The target was a bacterial DUF2325 domain-containing protein.

Target sequence: MSVAILGGMDRLKSYYVKQGRDLGFSNVKVFSRKFPDMVKRLKSYGGIVICTKNVAHTMVEGTVRMAQVNGIPIARTHSNSVSAMKECMKKMSN

Starting nanobody, numbered sequentially along the chain: QVQLVESGGGSVQAGGSLRLSCAASGQTSNIRRMGWFRQAPGKEREGVAALTVGDGSTYYADSVKGRFTVSLDNAKNTVYLQMNSLKPEDTALYYCAALERRKSDGDIVLERFYWGQGTQVTVSA

Co-folded model of the target and the binder:
Amino acid sequence: MSVAILGGMDRLKSYYVKQGRDLGFSNVKVFSRKFPDMVKRLKSYGGIVICTKNVAHTMVEGTVRMAQVNGIPIARTHSNSVSAMKECMKKMSN
Amino acid sequence: QVQLVESGGGSVQAGGSLRLSCAASGQTSNIRRMGWFRQAPGKEREGVAALTVGDGSTYYADSVKGRFTVSLDNAKNTVYLQMNSLKPEDTALYYCAALERRKSDGDIVLERFYWGQGTQVTVSA
Repeated sequence: MSVAILGGMDRLKSYYVKQGRDLGFSNVKVFSRKFPDMVKRLKSYGGIVICTKNVAHTMVEGTVRMAQVNGIPIARTHSNSVSAMKECMKKMSN
Repeated sequence: QVQLVESGGGSVQAGGSLRLSCAASGQTSNIRRMGWFRQAPGKEREGVAALTVGDGSTYYADSVKGRFTVSLDNAKNTVYLQMNSLKPEDTALYYCAALERRKSDGDIVLERFYWGQGTQVTVSA
């Protein structure tokens, strides 16, 4: 299972990725800024974590709609901490 | 994990009625909303009717108000769509959908939509 993380702090990115891989995710990708065709790219992930504190609304809106239509689980947190991201990823597979 | 199984689709003449059923099974304790979407050939999937678990509040698309009624048997985790005064433009593949929403430790909110495989409704003139 692969997971995409929207937002978070750029300086913690490698820690988020390490936690996800330690939990057994085959691929962990952090998306801190919007880019062209982002929603299409995100469709390939088995789960999406959204850090609501540091993510633009335009990144979130299309992603949530795409995830709903495709049955992709979403976890949301207000925290940027590595422990919050770990907990989001941990809870998502259940 | 939640499984949704629709039934009750079929063919009727305009003015007829059909009743769709959708049974939810599996880990259903966190289902917060159940409802129906439809998709006609060449068109996007659209919301038809939905019901919020708990308070029983309902939503209907304008095109079906007064003709369709959504209801829930909470004990069976089964949502129904009673479709009356059917029109050819109601012809579509009807999908059951359920919204799972959980609040977890540390201010985390988890959401997932589950979809049935669809049941065909065909309304002939």

All structures and binding effects described here were predicted by computation, not measured.

## Mutant 1

The first mutant carried Asp107→Thr + Val109→Ile + Phe113→Ser, all in the nanobody's CDR3 loop. Asp107 had grazed target Arg76, Thr77 and His78, Val109 had formed a backbone-to-backbone hydrogen bond with Arg76, and Phe113 had rested against target Gln68.

It came out behind the starting design, which remained the baseline. Thr107 and Ile109 kept the old contacts, and Ser113 hydrogen-bonded to the Gln68 backbone. However, binder Trp115 lost its hydrogen bond to target Val69, and binder Arg101 lay near the like-charged Arg76. These shifts, or the missing aromatic ring, may have contributed.

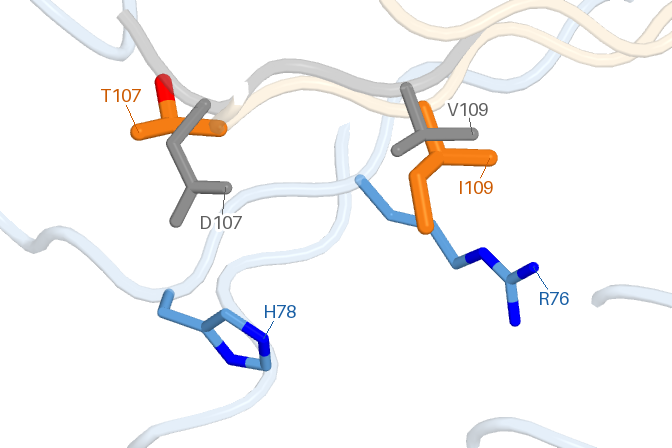
Val109→Ile and Asp107→Thr near target Arg76 and His78, with old side chains gray, new ones orange and target residues blue. In every panel, a dashed line is a polar contact in that particular model; the discussion ignores those that don't recur across predictions.

## Mutant 2

Ile108→Pro + Val109→Arg + Glu111→Ala altered the binder's contact with a target strand and helix. Ile108 had lain against helical Glu87 and Cys88, Val109 had paired with Arg76, and Glu111 had combined a backbone bond to Ile74 with a salt bridge to Arg76.

The prediction put this mutant far behind, with no reliable binding position. Removing the salt bridge while adding a positive charge near Arg76 was a plausible cause, as was proline's restriction of the backbone.

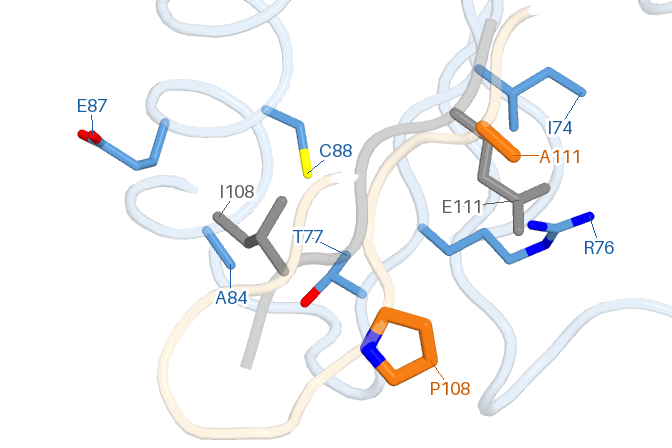
Glu111→Ala and Ile108→Pro overlaid on the earlier design's pose, with target Ile74, Arg76, Glu87 and Cys88.

## Mutant 3

In Arg102→Ser + Val109→His + Leu110→Lys, the outgoing arginine had hydrogen-bonded to the backbone of target Lys91. The valine had paired with Arg76, and the leucine had nestled against Ala75 and Lys91.

This combination fell far behind the baseline and could not be placed confidently. Lysine at 110 may have been a poor fit for a largely nonpolar contact beside another lysine.

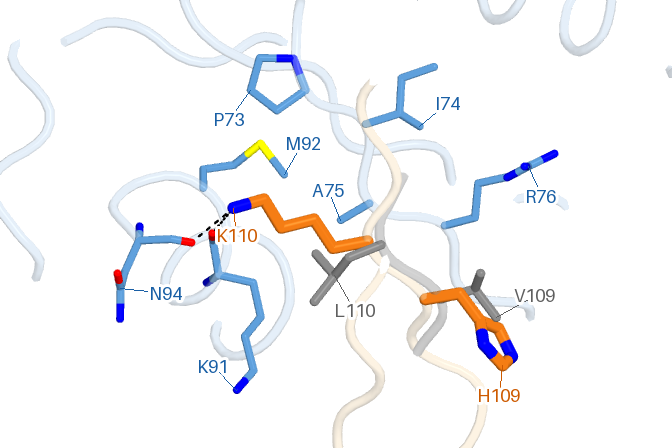
Leu110→Lys and Val109→His near target Ala75, Arg76 and Lys91.

## Mutant 4

Ile108→Val + Leu110→Asn + Phe113→Leu replaced binder side chains that had covered target Glu87 and Cys88, Ala75 and Lys91, and Gln68, respectively.

A large predicted setback followed, and the binding arrangement became uncertain. Every replacement was smaller and asparagine was also polar, so the mutant probably offered too little hydrophobic surface.

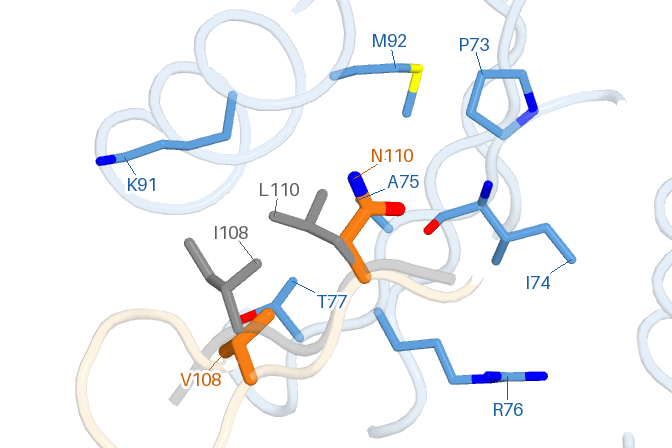
Ile108→Val and Leu110→Asn superimposed on the earlier design's pose, near target Ala75, Thr77 and Lys91.

## Mutant 5

Next came Arg102→Lys + Val109→Leu + Leu110→Gly. The original residues had bonded to the backbones of target Lys91 and Arg76 and leaned on Ala75 and Lys91.

The mutant finished far behind in the prediction, without a dependable pose. Glycine removed the side chain at 110 and added flexibility, while leucine at 109 lacked the β-branching that suits an extended strand. Either could have weakened the pairing.

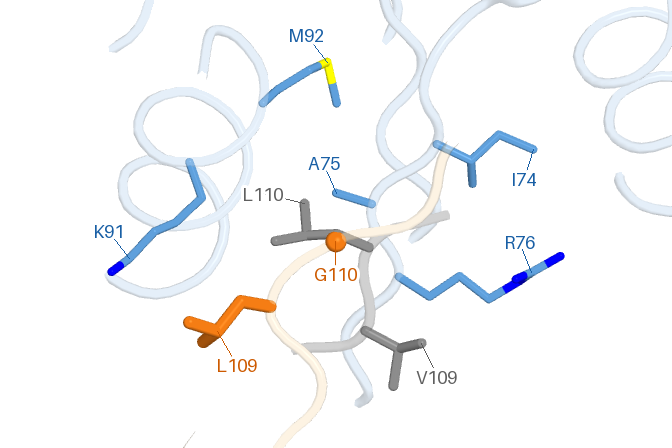
Leu110→Gly and Val109→Leu laid onto the earlier design's pose, near target Ala75, Arg76 and Lys91.

## Mutant 6

Ser104→Asn alone changed a CDR3 residue that had only brushed target Lys91.

It came out level with the baseline and was not kept. Asn104 made fuller contact with Lys91, and binder Asp107 gained hydrogen bonds to target Thr77 and the His78 backbone. Such polar contacts may have done little more than replace bonds to water.

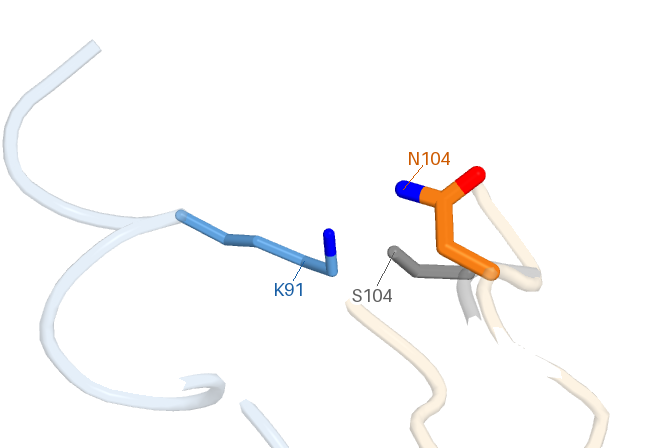
Ser104→Asn beside target Lys91.

## Mutant 7

This mutant combined Asp107→Asn + Ile108→Tyr + Arg112→His. Asp107 had skimmed target residues 76–78, and Ile108 had sat against Glu87 and Cys88. Arg112 had lain along target Pro73 and hydrogen-bonded to the Gly71 backbone.

The prediction left it far behind, with no well-defined complex. A bulky ring at 108 may have crowded the helix, although the other substitutions could have shared responsibility.

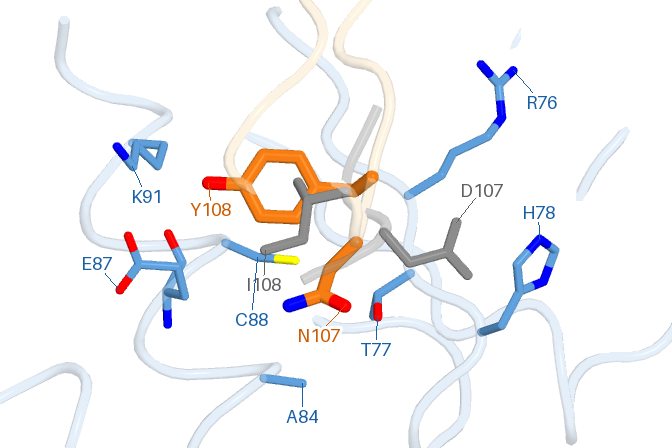
Ile108→Tyr and Asp107→Asn overlaid on the earlier design's pose, with target Thr77, His78, Glu87 and Cys88.

## Mutant 8

Ile108→Tyr + Leu110→Trp + Glu111→Ile replaced the aliphatic residues facing target Cys88 and Ala75, along with the acid that had bridged to Arg76.

This mutant also trailed by a wide margin, and its placement was unreliable. Large rings may have held the binder away from the target strand, with no salt bridge left to steady it.

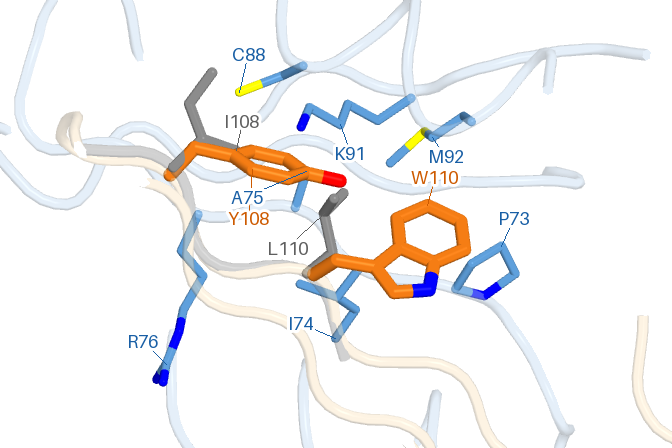
Ile108→Tyr and Leu110→Trp near target Ala75, Cys88 and Lys91.

## Mutant 9

In Ser104→Asn + Leu110→Ile + Arg112→Thr, the old residues had contacted target Lys91 lightly, Ala75 and Lys91, and Gly71 and Pro73, respectively.

It landed far behind the baseline, with no convincing pose. Because Ser104→Asn had been neutral alone, the likelier causes were the changed branching at 110 or the shortened side chain at 112.

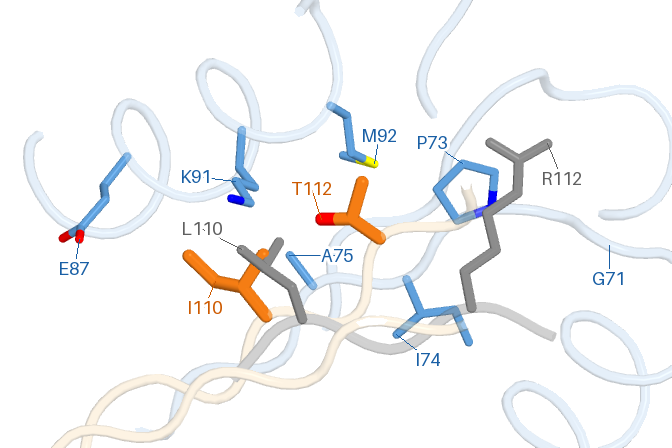
Leu110→Ile and Arg112→Thr near target Gly71, Pro73, Ala75 and Lys91.

## Mutant 10

Ile108→Tyr was tested by itself, at the position that had rested on target Glu87 and Cys88.

It came out behind in the prediction. The tyrosine touched Thr77, Cys88 and Lys91 but not Glu87. Binder Asp107 gained a backbone hydrogen bond to Thr77, while binder Leu110 lost contact with Lys91. The ring apparently fitted only by disturbing the neighboring packing.

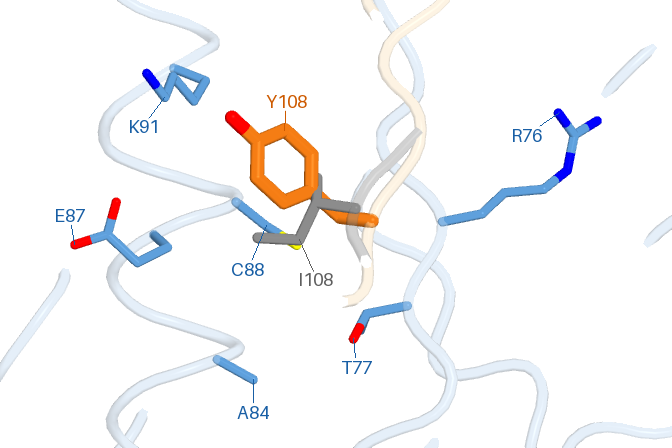
Ile108→Tyr among target Thr77, Glu87, Cys88 and Lys91.

## Mutant 11

Arg102→Val removed the binder side chain that had hydrogen-bonded to the backbone of target Lys91.

The mutant came out ahead and became the baseline. Val102 made no lasting contact with the target. Elsewhere, binder Arg112 bonded to the backbone of target Met92 and binder Phe113 reached target Ala67, while binder Trp115 lost its hold on Val69. The predicted gain may have been indirect, arising from a resettled loop.

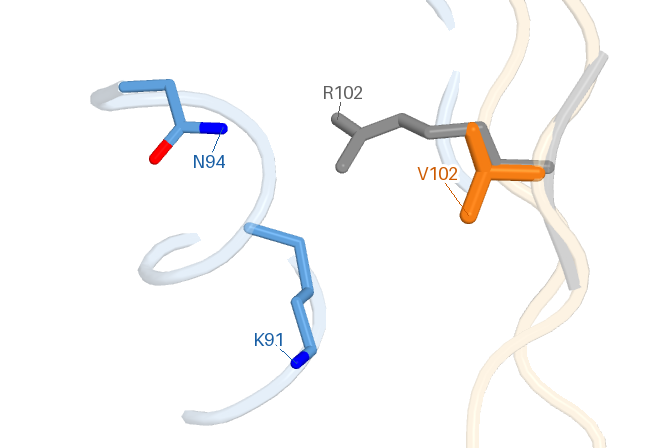
Arg102→Val near target Lys91 and Asn94.

## Mutant 12

Val109→Asp + Glu111→Lys + Arg112→Ala was made on the Val102 baseline. Val109 and Glu111 had paired with target Arg76 and Ile74, Glu111 had supplied the salt bridge, and Arg112 had contacted Pro73 and Met92.

The result lay far behind, and no trustworthy binding mode emerged. Lysine at 111 probably turned attraction to Arg76 into repulsion, and aspartate at 109, a poor strand former, evidently did not compensate.

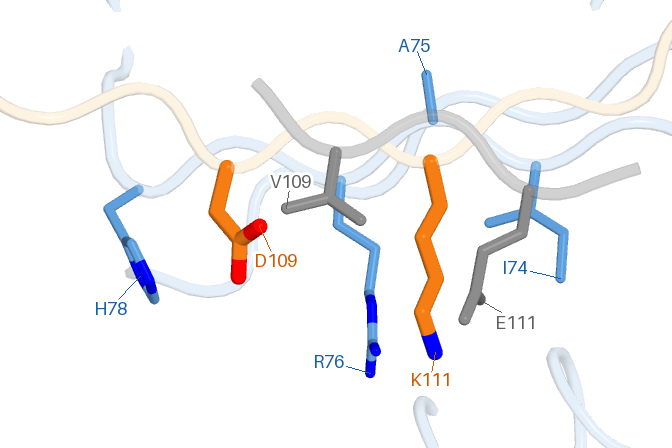
Glu111→Lys and Val109→Asp near target Ile74 and Arg76.

## Mutant 13

Gly106→Thr added a side chain where the binder had only just reached target Thr77.

The prediction was essentially unchanged, and the baseline stood. Thr106 had no persistent target contact, although binder Ile108 now touched Lys91. Position 106 seemed to lie outside the main interface.

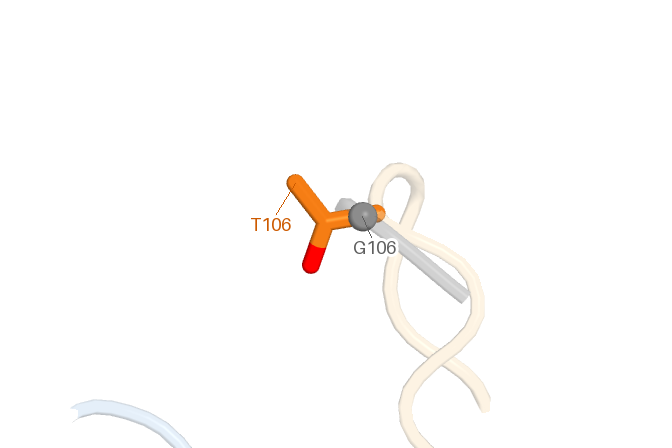
Gly106→Thr, with no target residue close enough to be drawn.

## Mutant 14

Gly106→Asn + Val109→Pro + Leu110→Phe changed residues that had grazed target Thr77, paired with Arg76 and lain against Ala75, respectively.

This mutant dropped far behind and lacked a credible pose. Proline has no backbone NH to donate, so it could have broken the strand pairing. Phenylalanine may also have been too bulky at 110.

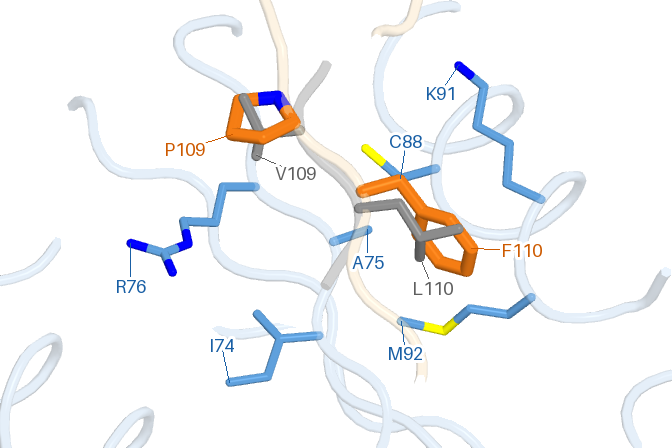
Leu110→Phe and Val109→Pro near target Ala75, Arg76 and Cys88.

## Mutant 15

In Gly106→Asn + Asp107→Ala + Val109→Trp, the glycine and aspartate had been in marginal contact with target Thr77, the aspartate also with Arg76. The valine had bonded to the Arg76 backbone.

The prediction placed it far behind the baseline. Yet Trp109 kept the backbone bond and added side-chain contact with Arg76, Ala107 still grazed the target, and Asn106 had no stable partner. These contacts did not explain the loss.

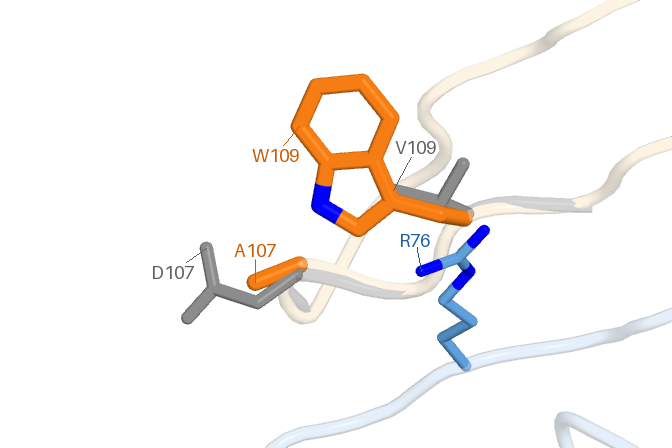
Val109→Trp and Asp107→Ala beside target Arg76.

## Mutant 16

Leu110→Gln put a polar side chain where leucine had rested on target Ala75.

It came out behind. Gln110 lay against target Lys91 and hydrogen-bonded to its backbone, and binder Asp107 gained contact with target His78, but the Ala75 contact disappeared. The new hydrogen bond apparently did not repay the loss of leucine's nonpolar fit.

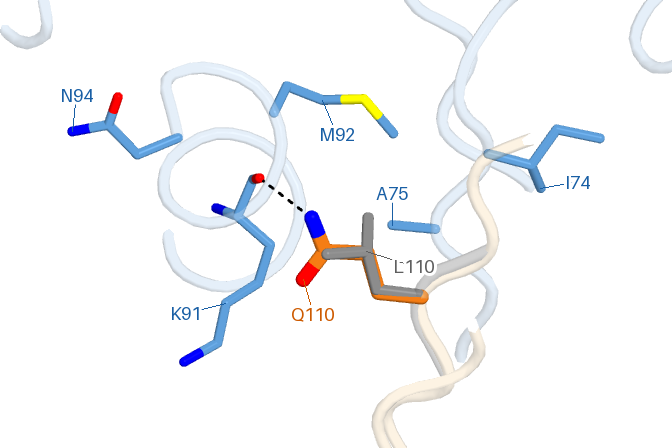
Leu110→Gln near target Ala75 and Lys91.

## Mutant 17

Ile108→Phe was another single substitution at the binder position facing target Glu87 and Cys88.

It fell far behind in the prediction, and no pose could be assigned with confidence. Together with the tyrosine result, this suggested that the site suited a compact aliphatic side chain better than a rigid ring.

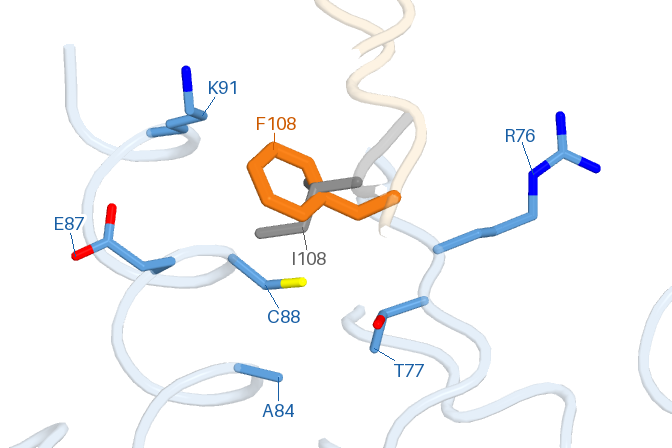
Ile108→Phe among target Thr77, Glu87, Cys88 and Lys91.

## Mutant 18

This mutant carried Gly106→Thr + Val109→Ile + Arg112→Tyr. Gly106 had brushed target Thr77, Val109 had paired with Arg76, and Arg112 had lain on Pro73 while bonding to the Met92 backbone.

It moved ahead and became the baseline, with Val102 retained. Ile109 kept the backbone bond and also pressed against Arg76, Tyr112 only skimmed Pro73, and Thr106 made no lasting contact. Binder Arg33 in CDR1 reached target Gln68, and framework Phe37 met Val69 and Asn70. Meanwhile, binder Phe113 left Ala67 and Trp115 lost a hydrogen bond to Gln68.

The broader footprint may have helped. Thr106 had been neutral alone and Ile109 had also appeared in the trailing Mutant 1, so no single substitution could be credited.

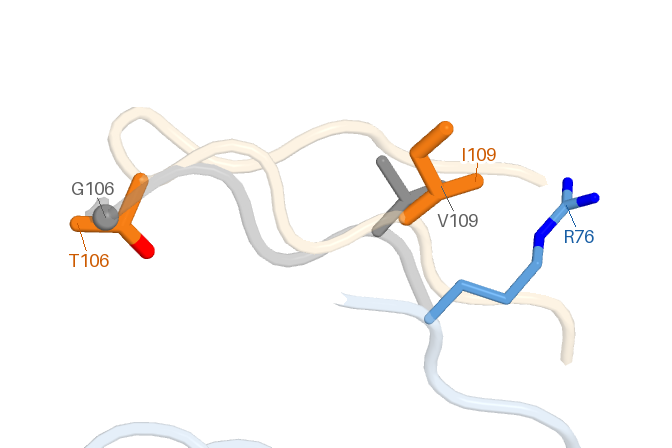
Val109→Ile and Gly106→Thr, with target Arg76.

## Mutant 19

Val102→Arg + Glu111→Asp + Phe113→Trp included a return to the original residue at 102, where valine had made no stable contact. Glu111 had bonded to target Gln68, Ile74 and Arg76, and Phe113 had covered Gln68, Gly71 and Ile72.

The prediction put this mutant ahead, and all its substitutions were kept. Asp111 lost the Gln68 bond but preserved the Ile74 pairing and the Arg76 salt bridge. Trp113 extended the ring's contacts to Pro73 and hydrogen-bonded to the Ile72 backbone, while Arg102 only grazed target Asn94. Binder Asp107 and Ile108 gained contacts with His78 and Lys91, respectively. The larger ring was a plausible contributor, but it was not tested alone.

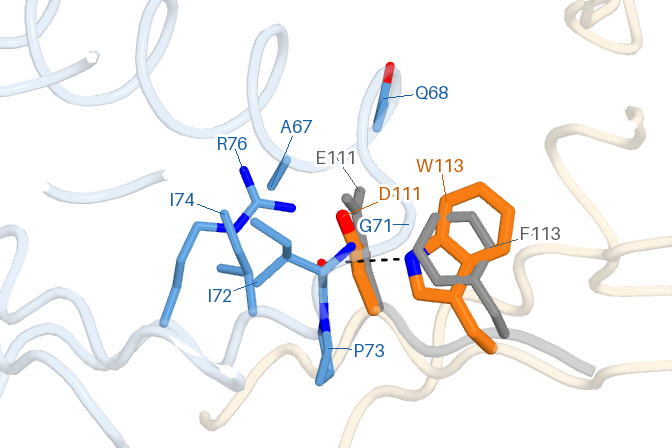
Phe113→Trp and Glu111→Asp near target Gln68, Gly71, Ile72, Pro73, Ile74 and Arg76.

## Final design and target preferences

Mutant 19 was the best design overall, coming out far ahead of the start with a confidently predicted interface. Its net changes were Gly106→Thr + Val109→Ile + Glu111→Asp + Arg112→Tyr + Phe113→Trp.

Final sequence: QVQLVESGGGSVQAGGSLRLSCAASGQTSNIRRMGWFRQAPGKEREGVAALTVGDGSTYYADSVKGRFTVSLDNAKNTVYLQMNSLKPEDTALYYCAALERRKSDTDIILDYWYWGQGTQVTVSA

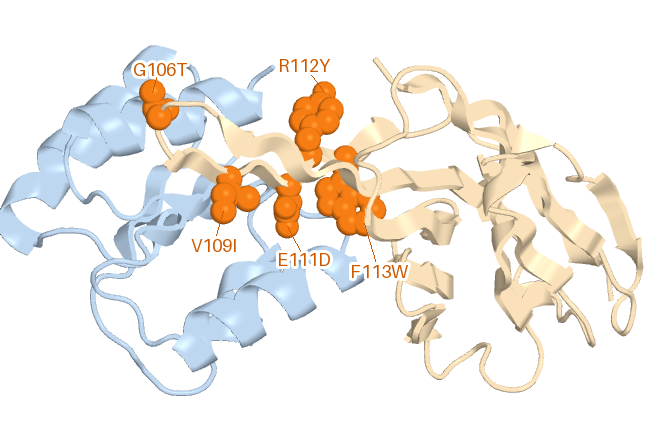
The whole final complex, with the target pale blue, the binder pale orange and side chains that differ from the start as orange spheres.

The predictions favored a CDR3 that paired, through binder residues 109 and 111, with the backbone of target Arg76 and Ile74. The leading designs had β-branched valine or isoleucine at 109 and an acid at 111 to meet Arg76. The clearest side-chain preferences, supported by single substitutions, were isoleucine at 108 against target Glu87, Cys88 and Lys91, and leucine at 110 against Ala75 and Lys91.

An aromatic residue at 113, tryptophan in the best design, covered target Gln68 and the Gly71–Pro73 loop, with binder Arg33, Phe37, Tyr59, Leu99 and Trp115 adding contacts nearby. Position 112 accepted arginine or tyrosine, the latter bonding to the backbone of target Asn94 in the final model. Positions 102, 104 and 106 appeared more tolerant.

The predictions disfavored aromatic rings at 108 and glutamine at 110. On the weaker evidence of combined substitutions, they also argued against any other replacement tried for Leu110, proline in the pairing segment, smaller side chains at 112 or 113, and loss or reversal of the negative charge at 111.